The target was a peptidoglycan binding-like domain-containing protein from an unclassified Streptomyces, and the binder was a 123-residue nanobody (VHH).

Target sequence: MTLSYGDEGPEVEDLQWRLRAAWVYFGPVDGRYGNKVREAVREFQRWRSIQGDPLGVYGPSTRAALEGEQSGN

Starting binder sequence: QVQLVESGGGMVQPGGSLRLSCAASGFTFDDFSMHWVRRAPGKGPEWVSTITMSGLFTYYADSVKGRFTISRDNAKNTLYLQMNSLKPEDTALYYCAKPDKDRVGGGIGALYWGQGTQVTVSS

Folding the sequences together gives this model.
């Protein structure tokens, strides 16, 4: 499922933990996709040269890269 | 070849200030968040501060909030840490770090580190 600015919930909370593990997010793990989460996703996308998702949007390509490189989800 | 070279460490009295620098080369500095990490004697590594690639957001460990300021100059490929109101517990080897694209998982193991610069705070 694609996550983007304004989304809330446990999937966003899981994303926040994953972004912290990737060292791009150090804001609160509160399940809210705000500006800090969007910036972290954008930085991960640039860092990994992710294609196919808009910058700052946690789409299928970004999810596959982030979750595929991390154990246990 | 990625290189991160820290400098600016030294000995200071409690209450003093130091400014650390990290010269970066061998990668596109602007594409990465940058971090300061420290290792105190007899302890494992501790995250200190992070600045996003544009510098728009900064983050600090609770133990250093209000005393340390991270900044970057992307035109000079340089990361900085201004440390004020230093305390003996700030004594550590301070490392500049970036995310390592070839590592996965969490924590300090996901970072590429420099050799560090020693900060010693003692009366």
């Amino acid at each position: 499922m694609t996550l983007s600015y304004g989304d809330e919930g446990p999937e966003v909370e899981d994303l926040q933990w994953r972004l912290r593990a990737a060292w791009v997010y150090f804001g609160p793990v509160d399940g809210r996709y705000g500006n800090k989460v969007r910036e972290a996703v954008r930085e991960f996308q640039r860092w990994r040269s992710i294609q196919g998702d808009p910058l700052g949007v946690y789409g299928p390509s970004t999810r596959a890269a982030l979750e595929g490189e991390q154990s246990g989800n | 070849q990625v290189q991160l070279v820290e400098s600016g460490g030294g000995m200071v009295q409690p209450g003093g200030s130091l400014r650390l620098s990290c010269a970066a080369s061998g990668f596109t500095f602007d594409d990465f968040s940058m971090h300061w990490v420290r290792r105190a004697p007899g302890k494992g590594p501790e995250w200190v501060s992070t600045i996003t690639m544009s510098g728009l957001f900064t983050y600090y460990a609770d133990s250093v909030k209000g005393r340390f300021t991270i900044s970057r100059d992307n035109a000079k490929n340089t990361l900085y840490l201004q440390m004020n109101s230093l305390k003996p517990e700030d004594t550590a080897l301070y490392y500049c770090a970036k995310p390592d694209k070839d590592r996965v998982g969490g924590g300090i193991g996901a970072l590429y580190w420099g050799q560090g610069t020693q900060v010693t705070v003692s009366s």

The site on the target comprised the helical residues Ala21 and Ala22, the loop from Trp23 to Gly27, a helix face running from Asn35 to Arg48, and Gly68, Glu69 and Ser71 near the C-terminus. Residues were numbered sequentially along each chain, not by an antibody scheme, and CDR1, CDR2 and CDR3 denote the binder's variable loops. All structures and binding effects here were computed, and none was measured in an experiment.

Each design was made from the baseline, meaning the best binder up to that point, and compared with it.

Design 1 combined Ile108Leu and Ala110Gly in CDR3, shifting a side-chain branch and removing a methyl group. The starting binder could not be placed reliably on the target, so none of its residues had known partners. The pair made predicted binding no different. The placement stayed uncertain, and neither change was kept.

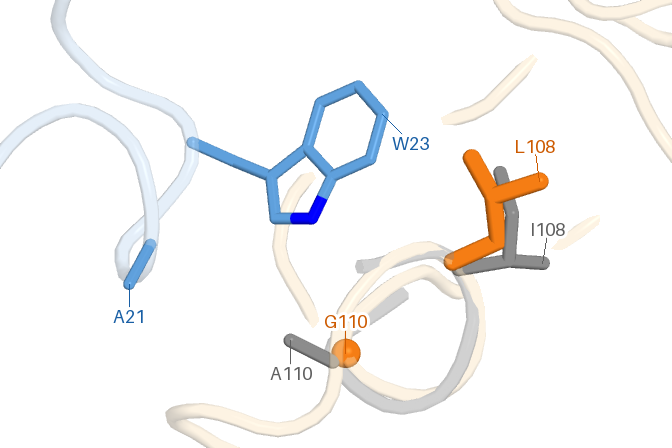
Ile108Leu and Ala110Gly near target Ala21 and Trp23, with old side chains in gray, new ones in orange and target residues in blue. The close-ups each come from a single predicted structure, whose polar contacts are dashed; some don't hold up in repeat predictions, and the text doesn't count them.

Design 2, Gly106Thr, put a small, branched, polar side chain in the middle of a run of three glycines in CDR3. Applied to this binder, it was predicted to be neutral for binding. Threonine generally restricts a backbone more than glycine does, but no dependable binding arrangement emerged.

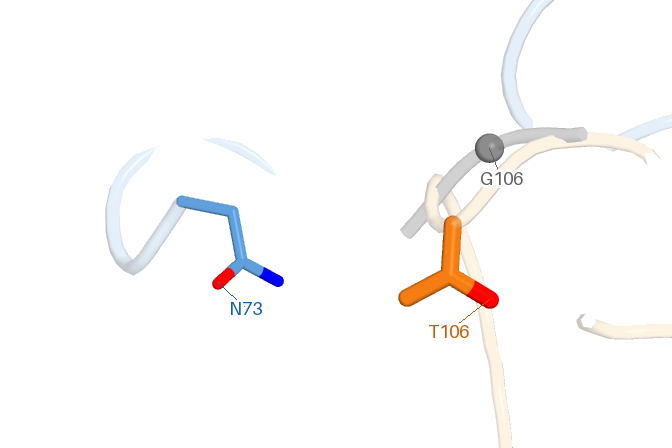
Gly106Thr near target Asn73, with the old binder overlaid on the new pose.

Design 3, Val104Tyr, exchanged a compact hydrophobic side chain in CDR3 for an aromatic ring bearing a hydroxyl. Given this change, the model expected essentially unaltered binding. Tyrosine can both pack and hydrogen bond, but the complex was too uncertain to show it doing either.

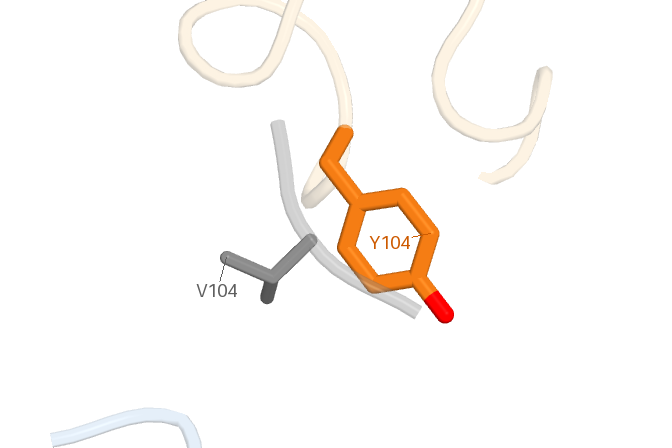
Val104Tyr, with the old binder overlaid on the new pose and no target residue close enough to draw.

Design 4 was Gly106Val, which introduced a nonpolar side chain shaped much like threonine. The short version was likely no change in binding. The binder again lacked a settled position, and the presence or absence of a hydroxyl here seemed to matter little.

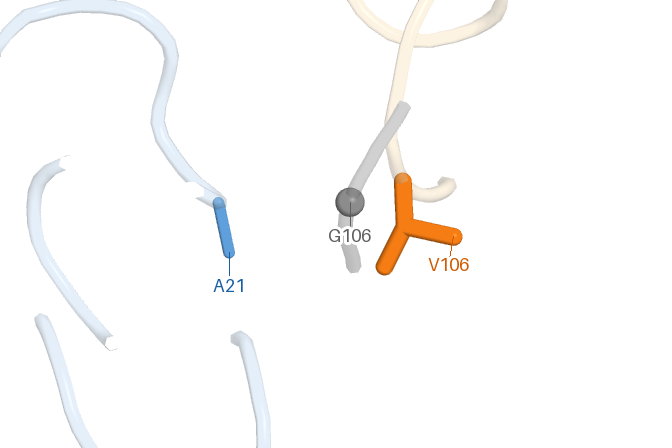
Gly106Val shown with target Ala21.

Design 5 paired Tyr59Leu, removing an aromatic ring from CDR2, with Lys101Gln, removing a positive charge from CDR3. Predicted binding by this variant trailed that of the baseline, so both original residues stayed. There were no trustworthy contacts to explain the loss, and either change could have caused it.

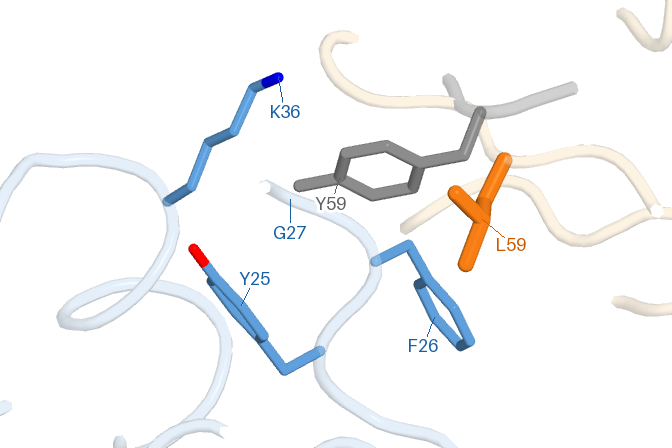
Tyr59Leu shown with target Tyr25, Phe26, Gly27 and Lys36.

Design 6, Val104Thr, replaced one methyl group of the CDR3 valine with a hydroxyl. It made no real difference to modelled binding. The threonine did rest against Asn73, the target's terminal residue, but chain ends are often mobile, which may be why that contact counted for little. Valine was retained.

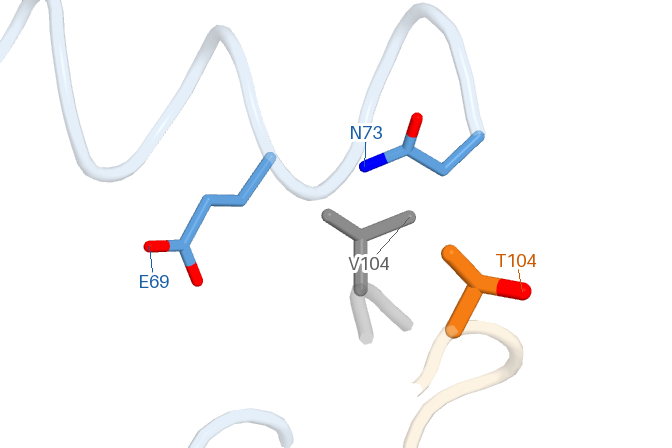
Val104Thr shown with target Glu69 and Asn73.

Design 7, Val104Gln, placed a longer, uncharged amide at the same position. It was predicted to be neutral for binding the target, and no partner could be assigned to the glutamine. Aromatic, small polar and longer polar replacements had now all fared much like valine.

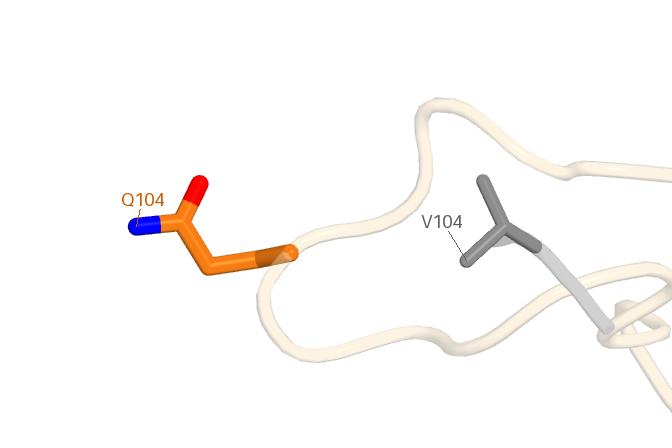
Val104Gln, with the old binder superposed on the new pose and no target residue within drawing range.

Design 8, Gly107Phe, added a large hydrophobic ring at the end of the CDR3 glycine run. With it, the model expected binding to remain about the same. The binder's orientation was still unresolved, suggesting that extra nonpolar surface here was not enough to anchor it.

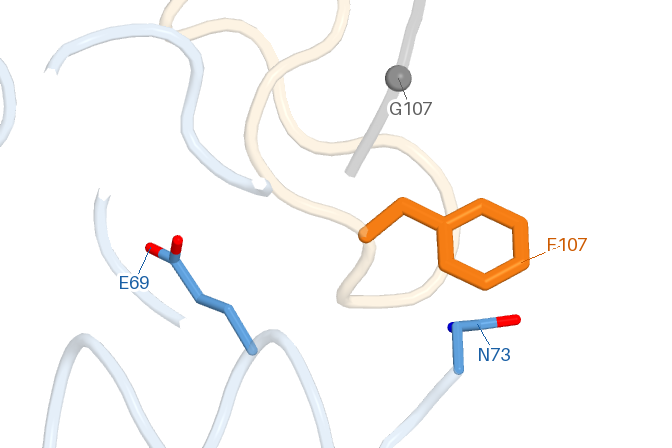
Gly107Phe near target Glu69 and Asn73, with the old binder overlaid on the new pose.

Design 9 was Gly106Asn. Asparagine tolerates some of the backbone turns that glycine favors while adding hydrogen-bonding groups. In short, binding was likely unchanged, and the model offered no reliable picture of what the amide touched.

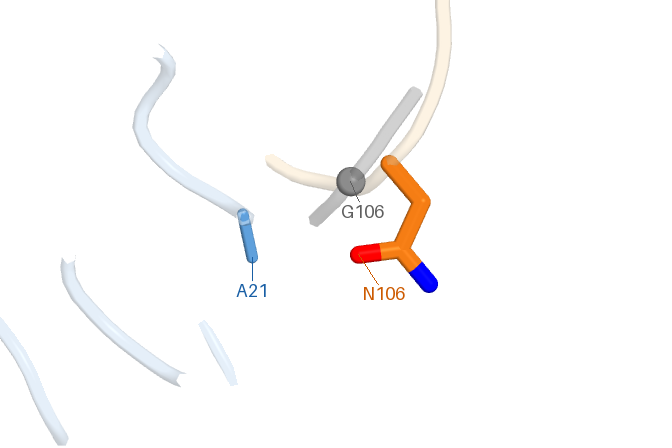
Gly106Asn shown with target Ala21.

Design 10, Gly106Leu, gave that position a larger aliphatic side chain. Computed binding by the variant resembled that of the baseline, again without a well-defined complex. Glycine stayed, since none of four different replacements had clearly helped or hurt.

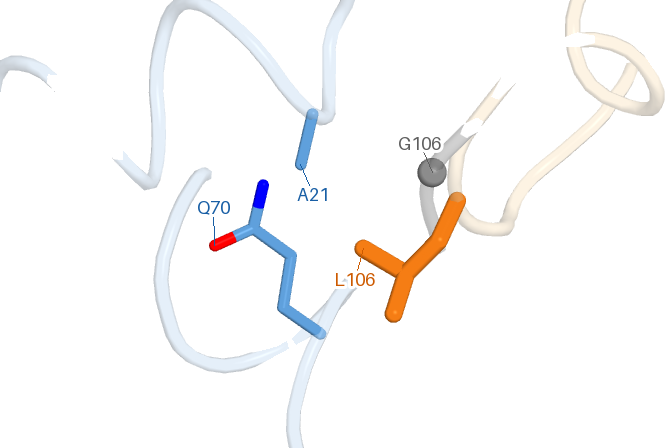
Gly106Leu shown with target Ala21 and Gln70.

Design 11 joined Asp31Tyr, which traded an acid for an aromatic ring in CDR1, to Ile108Leu in CDR3. Together they made predicted binding no different and were not kept. Because neither complex was well defined, the tie said little about what these positions could contribute to a formed interface.

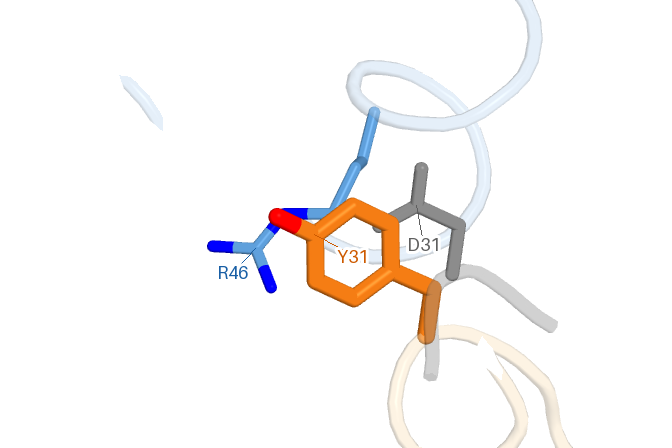
Asp31Tyr shown with target Arg46.

Design 12 combined Ser54Asn, enlarging a small polar residue in CDR2, with Leu111Asp, turning a hydrophobic CDR3 residue into an acid. Applied to this binder, the pair was predicted to be detrimental to binding and was dropped. Losing a nonpolar surface was one possible cause, but no dependable contacts supported that, and the changes were not separated.

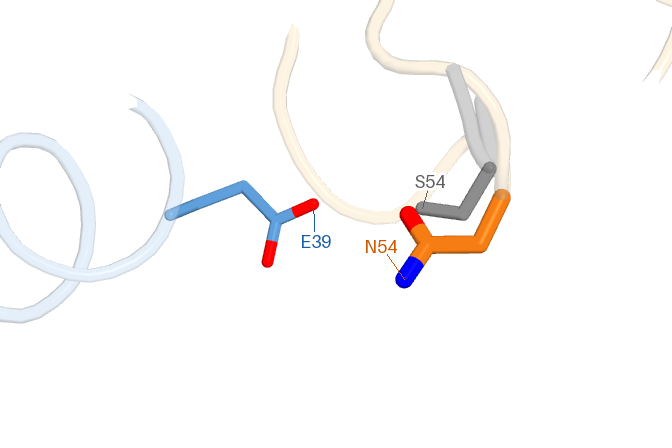
Ser54Asn shown with target Glu39.

Design 13 reversed a CDR1 charge with Asp31Lys and added bulk to CDR3 with Gly105Tyr. Given both, the model expected diminished binding. The placement was too doubtful to tell whether charge, bulk or lost flexibility was responsible, and the starting binder remained the baseline.

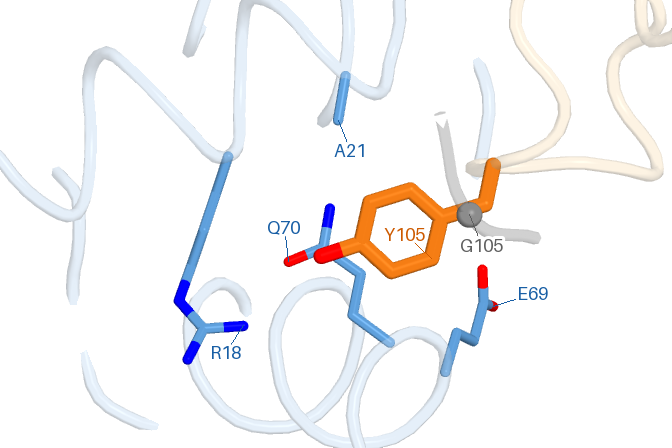
Gly105Tyr shown with target Arg18, Ala21, Glu69 and Gln70.

Design 14, Met53Leu, replaced a flexible, sulfur-containing CDR2 side chain, whose partners were unknown, with a shorter, branched one. The short version was likely far better binding, and this became the baseline. The binder now took up a defined position, with its Leu53 lying against Glu39, Glu43 and Arg46 on successive turns of the target helix.

Although those target residues are charged at their tips, their carbon stems can form a nonpolar surface. Leucine may have fitted it better than methionine while having less flexibility to lose. As the only change, it could be credited with the gain.

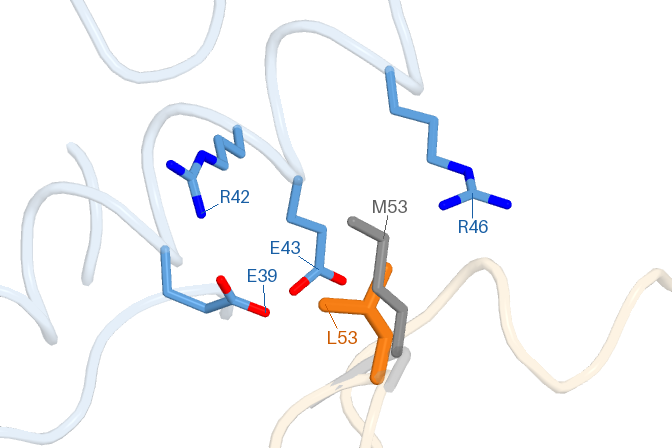
Met53Leu shown with target Glu39, Arg42, Glu43 and Arg46.

Design 15 combined Ser33Gly in CDR1 with Pro99Lys in CDR3. Ser33 had hydrogen bonded to target Glu43 through both backbone and side chain, and Pro99 had rested against target Trp23 and Trp47. Predicted binding by the variant surpassed that of the baseline, and both changes were carried forward.

Gly33 kept the backbone bond to target Glu43, while Lys99 lay against target Trp47 and hydrogen bonded to the backbone of target Ala22. Elsewhere, binder Leu53 gained contact with target Arg42, and binder Asp100 and Arg103 formed backbone hydrogen bonds to target Trp47 and Arg48, respectively. In exchange, binder Asp31 lost its backbone bond to target Trp47, binder His35 lost its bond to the backbone of target Trp23, and the binder's own Trp47 left target Phe26. Lysine's long stem and polar tip, or the removal of proline's backbone constraint, may have let CDR3 settle more favorably, though the glycine could also have contributed.

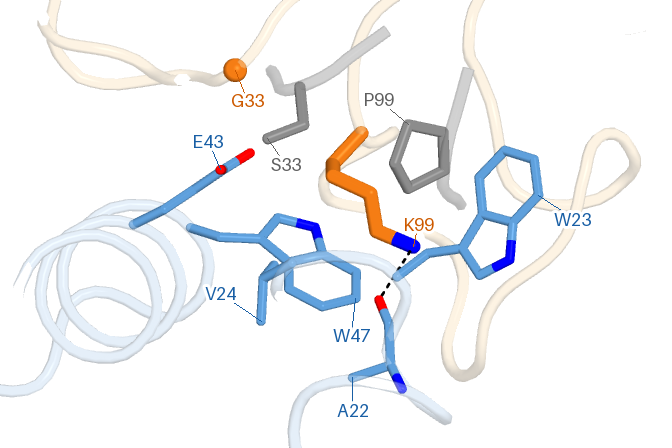
Pro99Lys and Ser33Gly shown with target Ala22, Trp23, Val24, Glu43 and Trp47.

Design 16 paired Leu53Arg with Leu111Ile. Leu53 had been touching target Glu39, Arg42 and Glu43, and Leu111 had leaned on target Trp23. The pair made predicted binding far weaker and was discarded. The binder could no longer be positioned with confidence. Arginine might seem suited to the glutamates, but target Arg42 and Arg46 lay on the same helix face and could have repelled it. Isoleucine, branching closer to the backbone, could also have fitted poorly against the tryptophan.

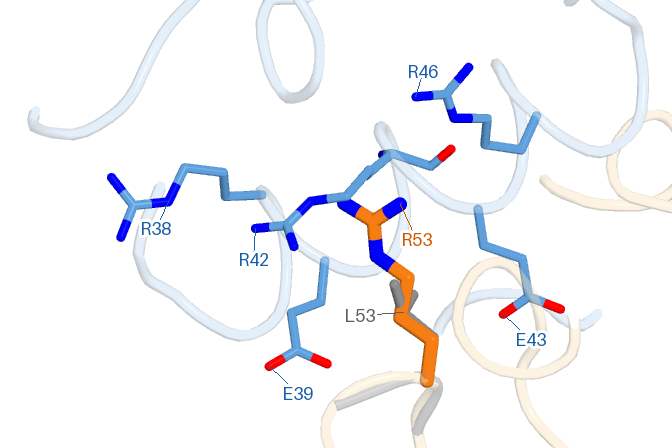
Leu53Arg overlaid on the earlier design's pose, with target Arg38, Glu39, Arg42, Glu43 and Arg46.

Design 17 combined Asp31Pro with Tyr59Asn. Asp31 had lain against target Arg46 and formed a salt bridge with it, while Tyr59 had contacted target Phe26. Applied to this binder, the changes were predicted to be highly detrimental to binding, and the baseline stood. No reliable arrangement of the complex remained. Proline removed the acid and constrained CDR1, while asparagine removed a broad aromatic surface from CDR2, so either change or both may have cost the binder an anchor.

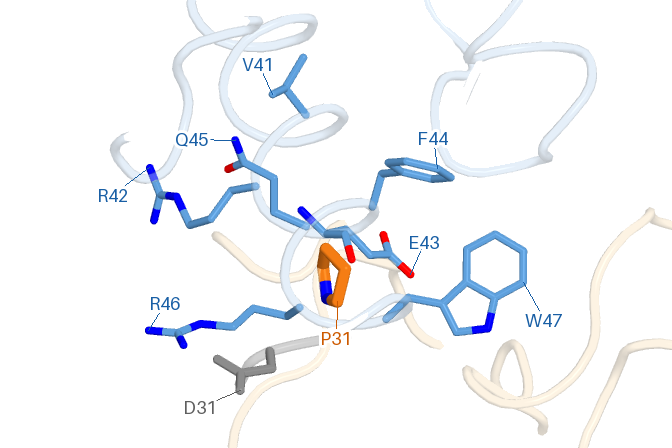
Asp31Pro overlaid on the earlier design's pose, with target residues Val41 through Trp47.

Design 18 introduced Leu56Glu in CDR2 and Val104Arg in CDR3. Leu56 had only grazed target Glu39, and Val104 had sat against target Glu69. Given these changes, the model expected improved binding, and the design became the baseline.

Arg104 hydrogen bonded to the backbone of target Gly68 and Ser71, and binder Gly105 gained a backbone bond to target Glu69. Arginine is well suited to the exposed carbonyls at the end of a helix. Glu56, in contrast, put a negative charge near that of target Glu39. Arg104 was therefore the more plausible contributor, though it was never tested alone. The tyrosine, threonine and glutamine tried there earlier lacked its charge, but they had also been tested in a binder with no settled position.

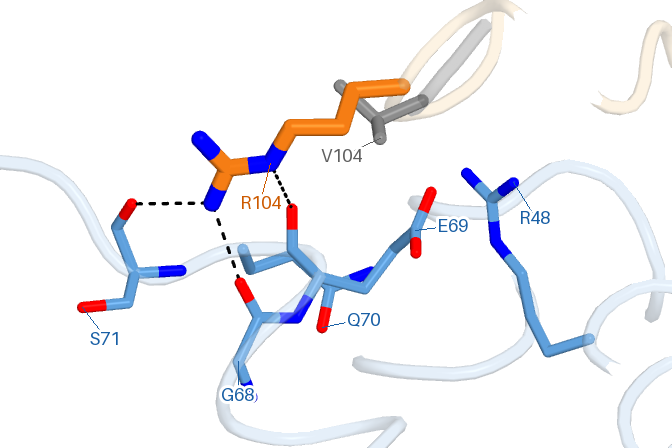
Val104Arg shown with target Arg48, Gly68, Glu69, Gln70 and Ser71.

Design 19, His35Trp, enlarged a CDR1 ring that had been resting on target Phe26. In brief, binding was likely worse, and histidine stayed. The tryptophan touched both target Trp23 and Phe26, binder Lys99 gained contact with target Trp23, and binder Ser54 gained a backbone bond to target Glu39. However, binder Phe57 came away from target Glu39, and binder Tyr59 from target Gly27. The larger ring may have shifted the interface enough that poorer CDR2 packing outweighed the added contacts.

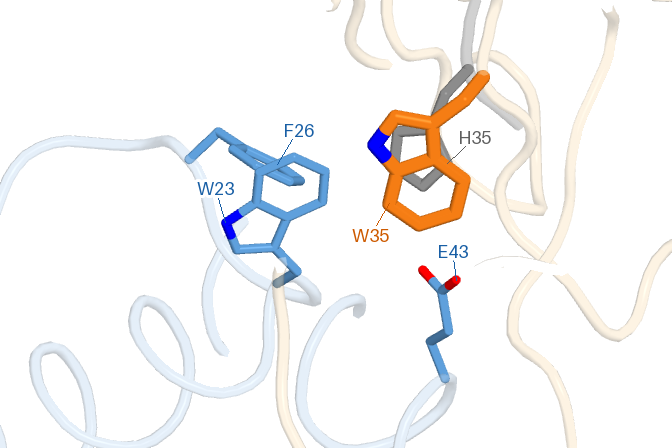
His35Trp shown with target Trp23, Phe26 and Glu43.

The best binder overall was design 18, carrying Ser33Gly, Met53Leu, Leu56Glu, Pro99Lys and Val104Arg. Its predicted binding was far better than that of the starting binder, although confidence in the modelled interface was only moderate.

Final binder sequence: QVQLVESGGGMVQPGGSLRLSCAASGFTFDDFGMHWVRRAPGKGPEWVSTITLSGEFTYYADSVKGRFTISRDNAKNTLYLQMNSLKPEDTALYYCAKKDKDRRGGGIGALYWGQGTQVTVSS

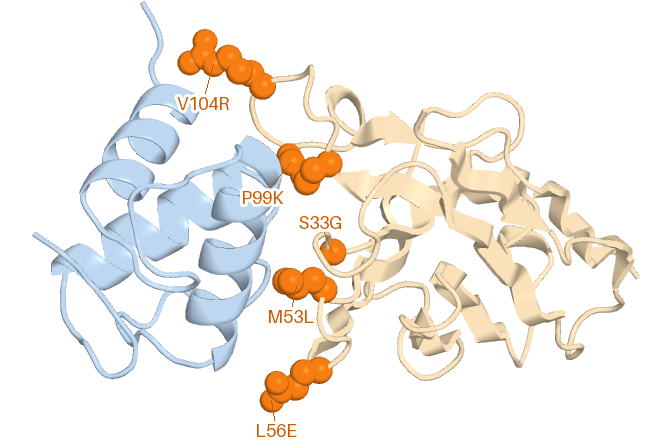
The whole final complex, with the target in pale blue, the binder in pale orange and side chains that differ from the start as orange spheres.

Along the target helix, the predictions most clearly favored leucine at binder position 53, a compact hydrophobic side chain against target Glu39 and Glu43. Around it, the final model used small hydroxyl residues, binder Thr52 and Ser54, to bond to target Glu39, the backbone of binder Gly33 to meet target Glu43, and an acid at binder position 31 to pair with target Arg46. Binder Phe57 covered target Asn35, Lys36 and Glu39.

The target's aromatic residues were met mostly by rings and nonpolar surfaces. Binder Trp47, Ile108 and Leu111 gathered around target Trp23, binder His35, Thr50 and Tyr59 around target Phe26, and binder Phe32 lay on target Trp47. In CDR3, the favored designs carried long, basic side chains at positions 99 and 104 that reached the target's backbone, though each arrived with a second change. Backbone hydrogen bonds also tied that loop to target Ala21, Trp47, Arg48 and Glu69.

The predictions argued against tryptophan's bulk at binder position 35. They also disfavored pairs of changes that put arginine at 53, lysine or proline at 31, a nonaromatic residue at 59, or aspartate or isoleucine at 111, without isolating any one as the cause. Overall, they favored a close fit to the helix and its neighboring aromatic residues, supported by hydrogen bonds from CDR3, over simply adding larger side chains.